The target was a GyrI-like domain-containing protein from an unclassified Oceanotoga. Its binding site spread across exposed strands, neighboring helices and loops, mixing aromatic patches with charged side chains.

Target sequence: MNMSPKFVRLESFNVLGFRYFGKNENNEISDLWTKFHLEIKKYKEFINKDKIGLCSKANINGDFEYICGIILNEEEKIDLKNMVSKKVISNDYIVFKHVGKVEKLDKTYEEIKKWFINSKVNFDDDYDFEYYGKGYKNDEDDSVIYIYYPIKNEDVLD

Starting minibinder, 66 residues: MPDFDPLLREVLEKLSVPEAYDLETYERRRRAYNRRNGLPEDYTFTEAIVLRYFDEGGRDRRRAAA

Folding the sequences together gives this model.
């Protein structure tokens, strides 16, 4: 399957949500999302905001950080009970589209890996994130998630 | 951007994206960056970096459930 990713520059933003650190061997990330949804629905203003799953590079032991939350612009300094805020600096990204149920994300990640292996794109192996916006439909075959990978070719001038 | 997926375009508008571009533009910038930094024009990362990130990052164990 030939993917057709797009390239974007994003300004910095903050992710406000719940943090997990580990290997996800017991579905801890799924549990994190469940806890997050229960908490965020208490806040009418935020319940319908787009969501992000921010995943760090694993350390040498295979442990990684995952933050599920909402996007805030850099100037929004909102502090909610039991939530953390993580700044994501301004960057360029390559963006891939996932179509389908969340349980099929692992297949999409395998396809992205194959795409990178055959590409000339300088991947910045620091983190990636899943973006859950208007096209996301819980547990439906036509649901859409966008997956962002930072790239290293920082050209300050075009 | 006439070829952008409508759903992606909406996301980019929400994020106030200053720029969106295609692979051809990326490759032109990569070549310019490489020249400026004394690298071969088509220099890119190796397969080993990609495999390490995807295999060591626990990506296959990720179970997102928004």
């Amino acid at each position: 399957m030939n993917m057709s990713p797009k390239f974007v520059r994003l300004e910095s933003f903050n992710v406000l949500g719940f943090r997990y650190f580990g290997k996800n061997e017991n579905n801890e990330i799924s549990d994190l999302w469940t806890k997050f949804h229960l908490e965020i629905k208490k806040y009418k203003e935020f319940i319908n905001k787009d969501k992000i799953g921010l995943c760090s590079k694993a350390n040498i032991n295979g442990d990684f950080e995952y933050i599920c939350g909402i996007i805030l612009n850099e100037e929004e300094k909102i502090d909610l009970k039991n939530m953390v805020s993580k700044k994501v600096i301004s960057n360029d990204y390559i963006v891939f589209k996932h179509v389908g149920k969340v349980e099929k994300l692992d297949k999409t990640y395998e396809e992205i890996k194959k795409w990178f292996i055959n590409s000339k794109v300088n991947f910045d192996d620091d983190y990636d994130f899943e973006y859950y916006g208007k096209g996301y439909k819980n547990d439906e075959d036509d649901s859409v998630i966008y997956i962002y990978y930072p790239i290293k070719n920082e050209d300050v001038l075009d | 951007m006439p070829d952008f997926d409508p759903l992606l375009r909406e996301v980019l508008e929400k994020l106030s994206v200053p720029e969106a571009y295609d692979l051809e533009t990326y490759e032109r910038r990569r070549r310019a960056y490489n020249r400026r930094n004394g690298l071969p024009e088509d220099y890119t990362f190796t397969e080993a970096i990609v495999l390490r990130y995807f295999d060591e990052g626990g990506r296959d164990r990720r179970r997102a459930a928004a």

All structures and binding effects described here were computed estimates, and would need experiments to confirm them.

Round 1 tried P18->V in the binder's strand, and the interaction with the target was predicted to strengthen. Proline had rested against target R9 and E11. Valine kept those contacts and added a backbone hydrogen bond with R9. Unlike proline, valine has an amide hydrogen and favors strands, which probably improved pairing with the target's strand. Binder S16 also gained a backbone bond to target E11, and binder L15 reached target Y131 and Y148, although the binder's tail lost hydrogen bonds to target Y109 and Y136. This variant became the current lead.

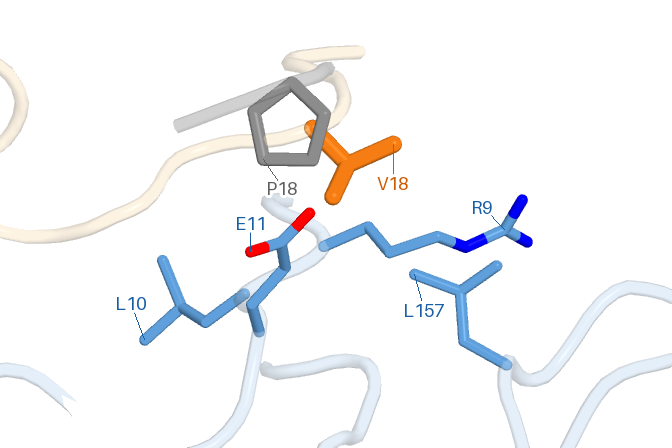
P18->V beside target R9, L10 and E11, with the old side chain in gray, the new one in orange and target residues in blue. Dashes in these pictures mark polar contacts in a single prediction; the text goes by what most predictions agree on, which may be fewer bonds.

Round 2 tested K14->R in the first helix, and modelled recognition of the target equaled that of the current lead. Lysine had formed a salt bridge with target D50, and arginine did the same with some added contact. Either positive side chain seemed adequate, so lysine stayed.

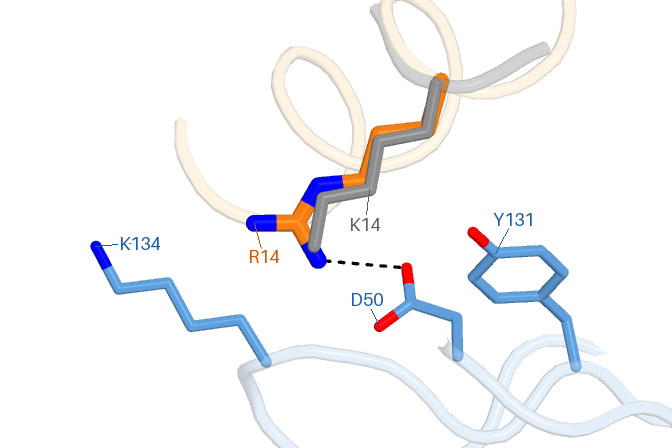
K14->R with target D50, Y131 and K134.

In round 3, grafting V11->E onto the current lead improved its predicted grip. Valine, in the first helix, had touched target Y131 and Y146. Glutamate retained both and extended to target Y148, forming a hydrogen bond, while binder L8 lost its backbone bond to target Y146. Tyrosines offer polar hydroxyls as well as rings, so a longer side chain ending in a hydrogen-bond acceptor plausibly suited this cluster. The edit was carried forward.

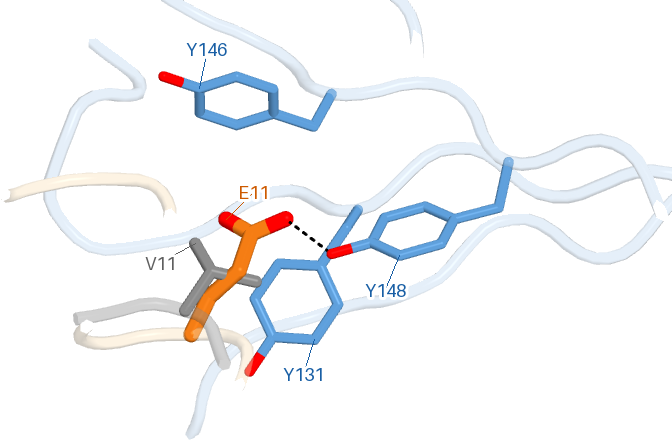
V11->E among target Y131, Y146 and Y148.

Round 4 introduced T44->V, which was computed to be affinity-neutral. Both residues lay against target K120 and N122 from the loop before the binder's third helix. They have nearly the same shape, suggesting that threonine's hydroxyl contributed little. The edit was set aside.

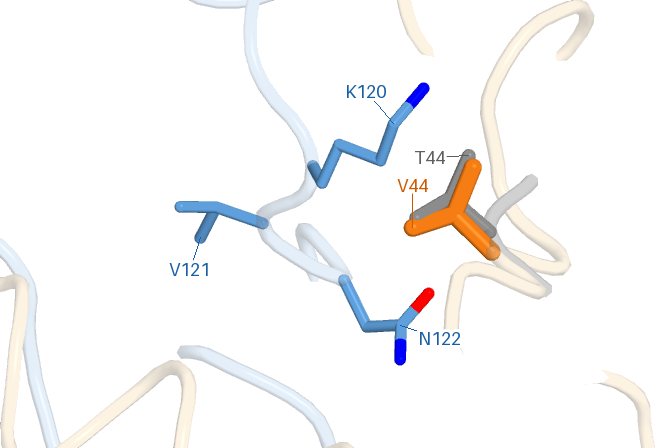
T44->V near target K120, V121 and N122.

With R63->M in round 5, the modelled interaction was preserved. Arginine, in the binder's tail, had contacted target I29 and S30, whereas methionine touched S30 and V102. Losing the charge and trading one hydrophobic neighbor for another apparently made little difference, and arginine remained.

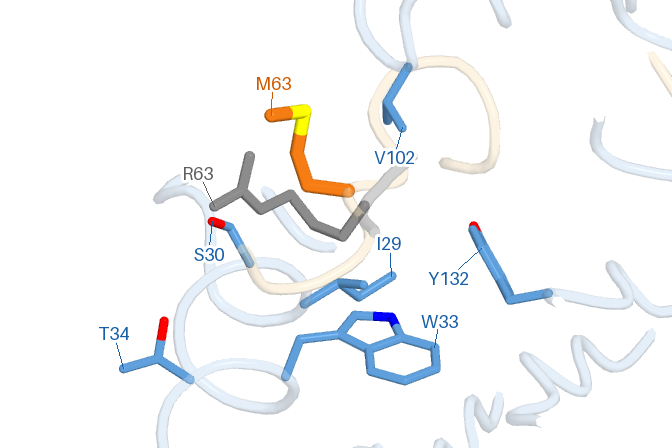
R63->M with target I29, S30, W33 and V102.

Round 6 tested A65->S, also in the tail, and predicted recognition matched that of the current lead. Alanine had nestled against target Y132 and Y136, with a backbone hydrogen bond to Y136. Serine only grazed target W33, V102 and Y132. The original contacts therefore seemed dispensable, but the edit offered no gain and was dropped.

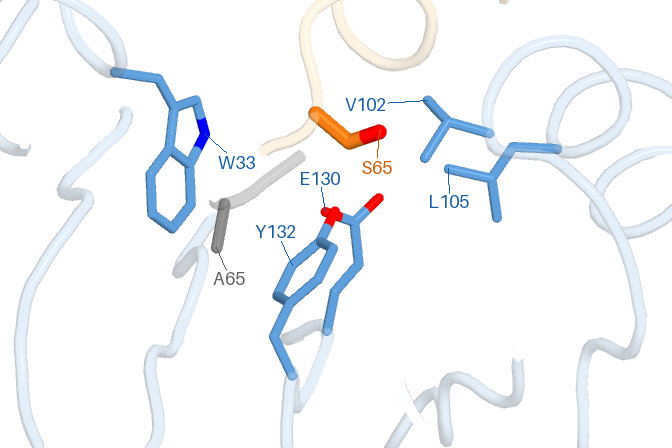
A65->S near target W33, V102 and Y132, with the old binder laid onto the new pose.

In round 7, adding A32->V left the expected grip unchanged. Neither residue made lasting contact with the target from this spot in the second helix, so the extra bulk presumably had nothing to engage. Alanine stayed.

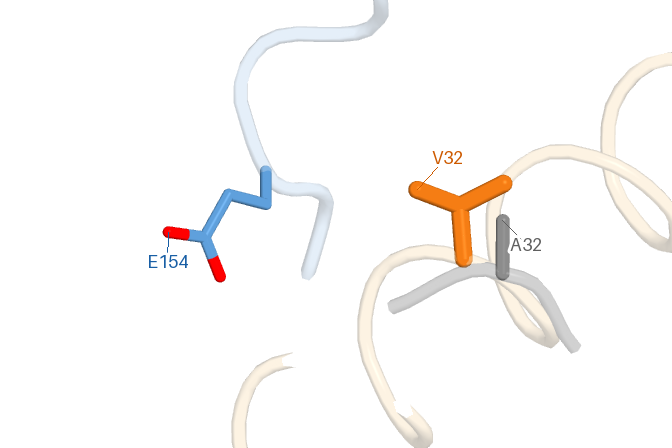
A32->V shown with target E154.

Round 8 tried A65->Q, and the prediction was affinity-neutral. Glutamine exchanged alanine's contacts with target Y132 and Y136 for one with target W33, while binder R62 regained its hydrogen bond to target Y109. These changes may have offset one another, and the edit was not kept.

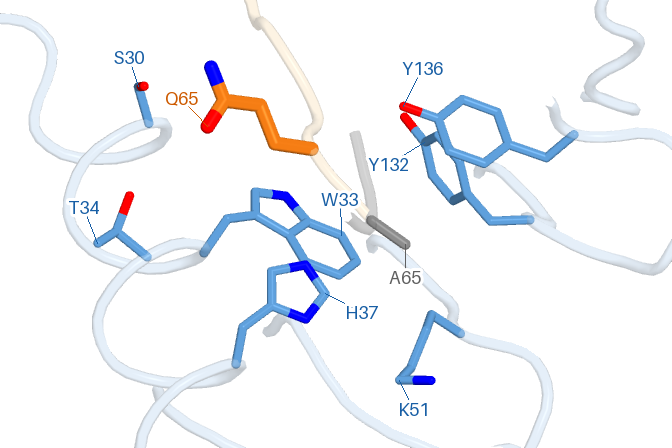
A65->Q with target W33, Y132 and Y136.

In the A65->K variant of round 9, the computed interaction held steady. Lysine gave up alanine's tyrosine contacts and merely brushed target S30, W33 and V102. Small, polar and charged residues had now fared alike here, suggesting a loosely held tail. Alanine again remained.

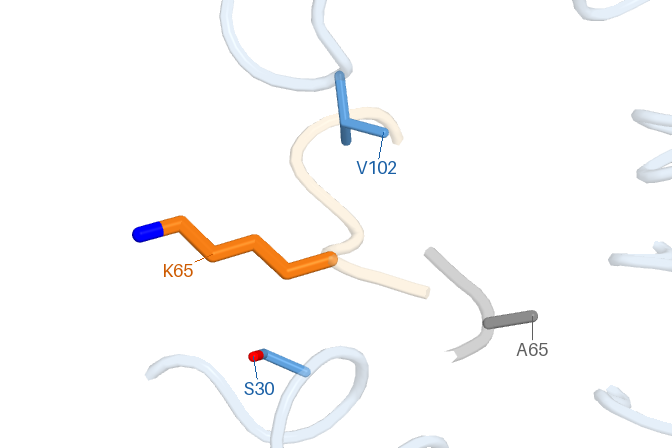
A65->K near target S30 and V102, with the old binder laid onto the new pose.

Round 10 revisited K14->R, now alongside binder E11, and predicted recognition was level with the current lead's. Both side chains touched target D50 and formed a salt bridge with it. Arginine's broader charged group seemed to add nothing in this setting either, so lysine was retained.

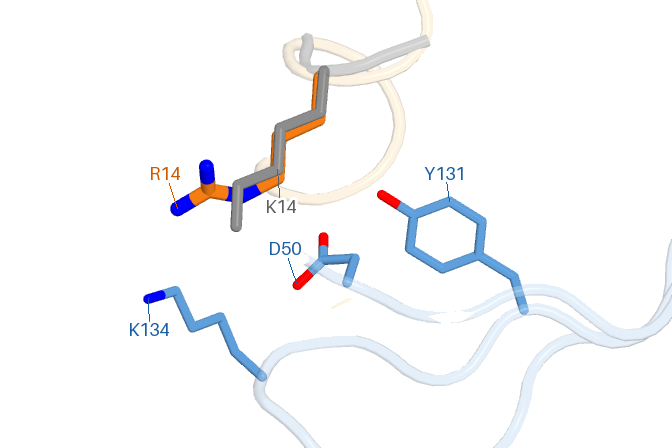
K14->R in the updated binder, with target D50, Y131 and K134.

In round 11, placing A20->V in the binder's strand left the modelled grip as it was. Alanine had only skimmed target F7 and V8, whereas valine settled against V8. Binder T44 meanwhile lost touch with target N122. The added hydrophobic contact was apparently too modest to matter, and the edit was discarded.

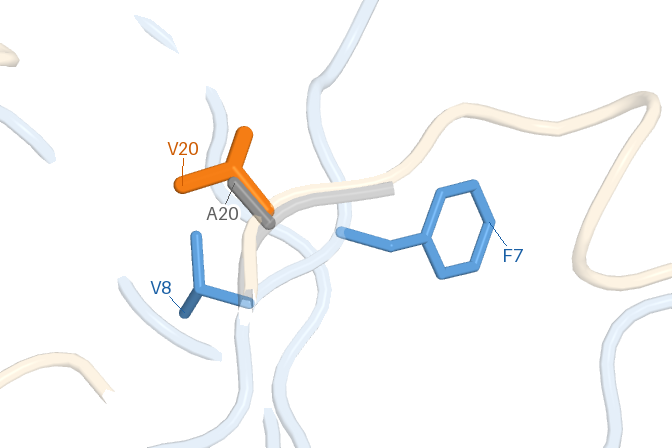
A20->V beside target F7 and V8.

Round 12 made the edit A66->S, which was predicted to be affinity-neutral. At the binder's very end, alanine had made glancing contact with target H37, and serine was similarly tentative with target T34, H37 and N138. Its hydroxyl found no steady partner, and contacts shifted elsewhere without net benefit. Alanine was kept.

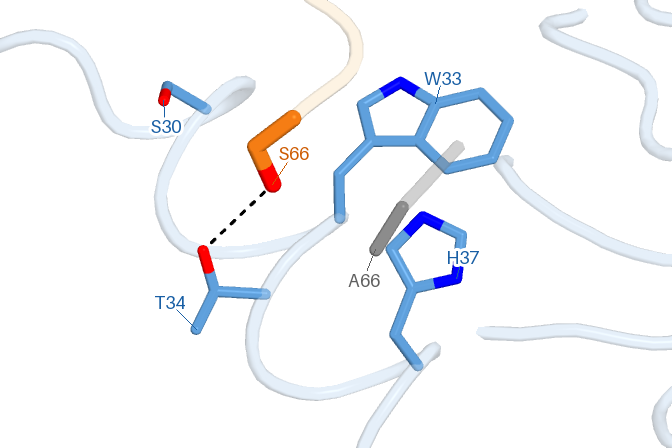
A66->S near target T34 and H37, with the old binder laid onto the new pose.

With L51->I in round 13, the predicted interaction was maintained. Leucine, in the third helix, had leaned on target K113, while isoleucine leaned on target I117. A lysine's carbon chain and an isoleucine both offer nonpolar surface, so the swap was probably an even trade. Leucine stayed.

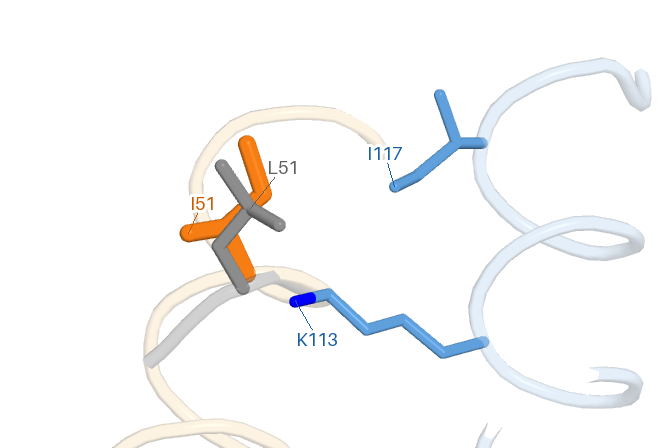
L51->I with target K113 and I117.

Round 14 tested R63->K, and computed recognition was comparable to the current lead's. Lysine lost arginine's contacts with target I29 and S30 and only just reached target V102. As with methionine, the result suggested that little depended on this tail side chain. The edit was not adopted.

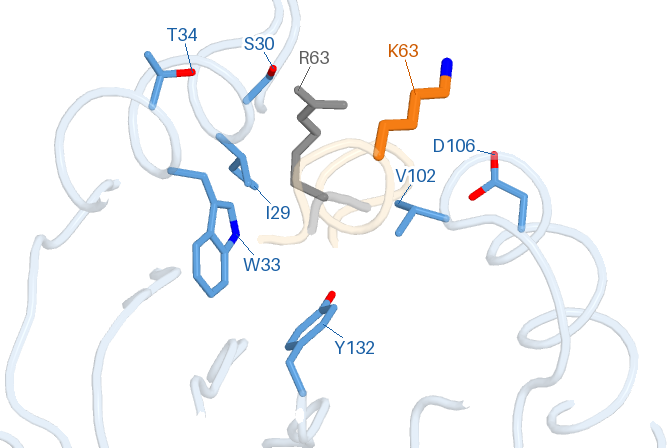
R63->K with target I29, S30 and V102.

In round 15, introducing F45->L tightened the predicted grip. From the loop before the third helix, phenylalanine had contacted target N122 and F123, with a backbone hydrogen bond to N122. Leucine let go of N122, kept F123 and reached target D125. In the binder's second helix, R29 gained a backbone bond with target E154, while R30 and Y33 met target K120 and K152, respectively. The smaller side chain may have let that helix settle closer, since the local contacts alone did not explain the gain. This variant became the current lead.

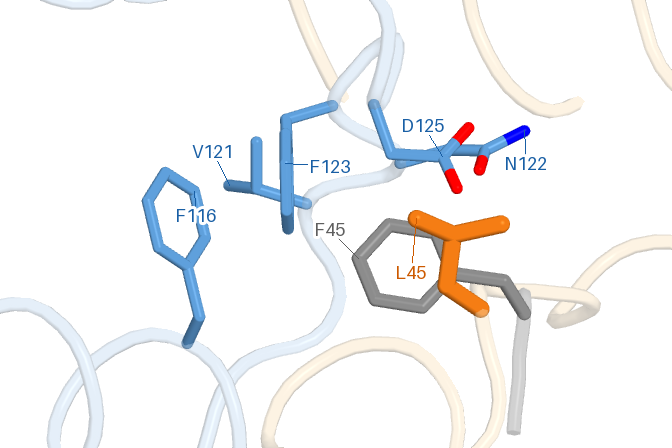
F45->L with target N122, F123 and D125.

Round 16 tried E47->Q in the third helix, which was computed to be affinity-reducing. Both residues touched target I117, so the local contacts gave no explanation. Elsewhere, binder R29 lost its backbone bond with target E154, and binder R30 and F4 lost side-chain contact with target K120 and V8, respectively. Removing a negative charge near a lysine-rich stretch of the target might have contributed, though glutamate had formed no salt bridge with it. Glutamate was retained.

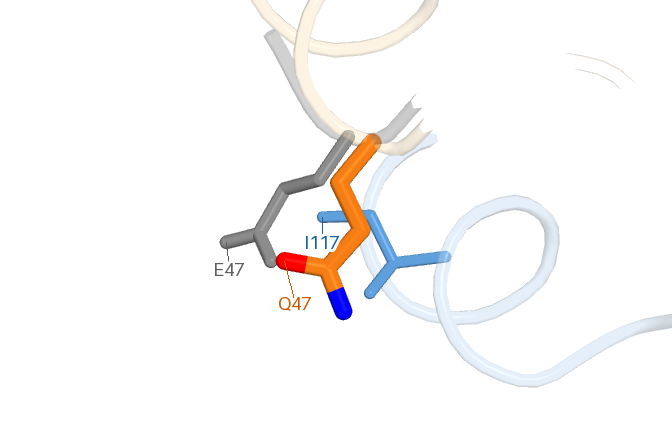
E47->Q beside target I117.

The best design overall combined P18->V, V11->E and F45->L. It was predicted to bind far better than the starting design, and its interface was modelled with confidence.

Final sequence: MPDFDPLLREELEKLSVVEAYDLETYERRRRAYNRRNGLPEDYTLTEAIVLRYFDEGGRDRRRAAA

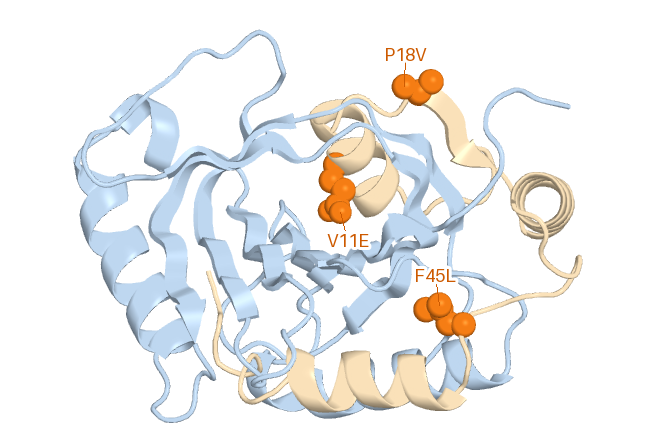
The final complex, with the target in pale blue, the binder in pale orange and side chains that differ from the start as orange spheres.

Taken together, the predictions favored a binder strand paired with target F7 and R9, with a strand-friendly residue such as valine at binder position 18. They also favored glutamate at position 11, reaching target Y148, and leucine at 45 against target F123. Lysine or arginine served equally at 14, opposite target D50.

Several untested binder residues also carried the modelled interface. L8, L12 and L15 covered the target's strands, Y21 and Y26 flanked target F7, and Y53 hydrogen-bonded to target D128. Binder F54 sat among target Y109, I112, F116 and Y149, while binder D5 and D55 formed salt bridges with target K97 and K113, respectively.

The substitutions tried at binder positions 20, 32, 44, 51, 63, 65 and 66 brought no predicted benefit. The choices to avoid, by these predictions, were proline at 18, valine at 11, phenylalanine at 45 and glutamine in place of glutamate at 47.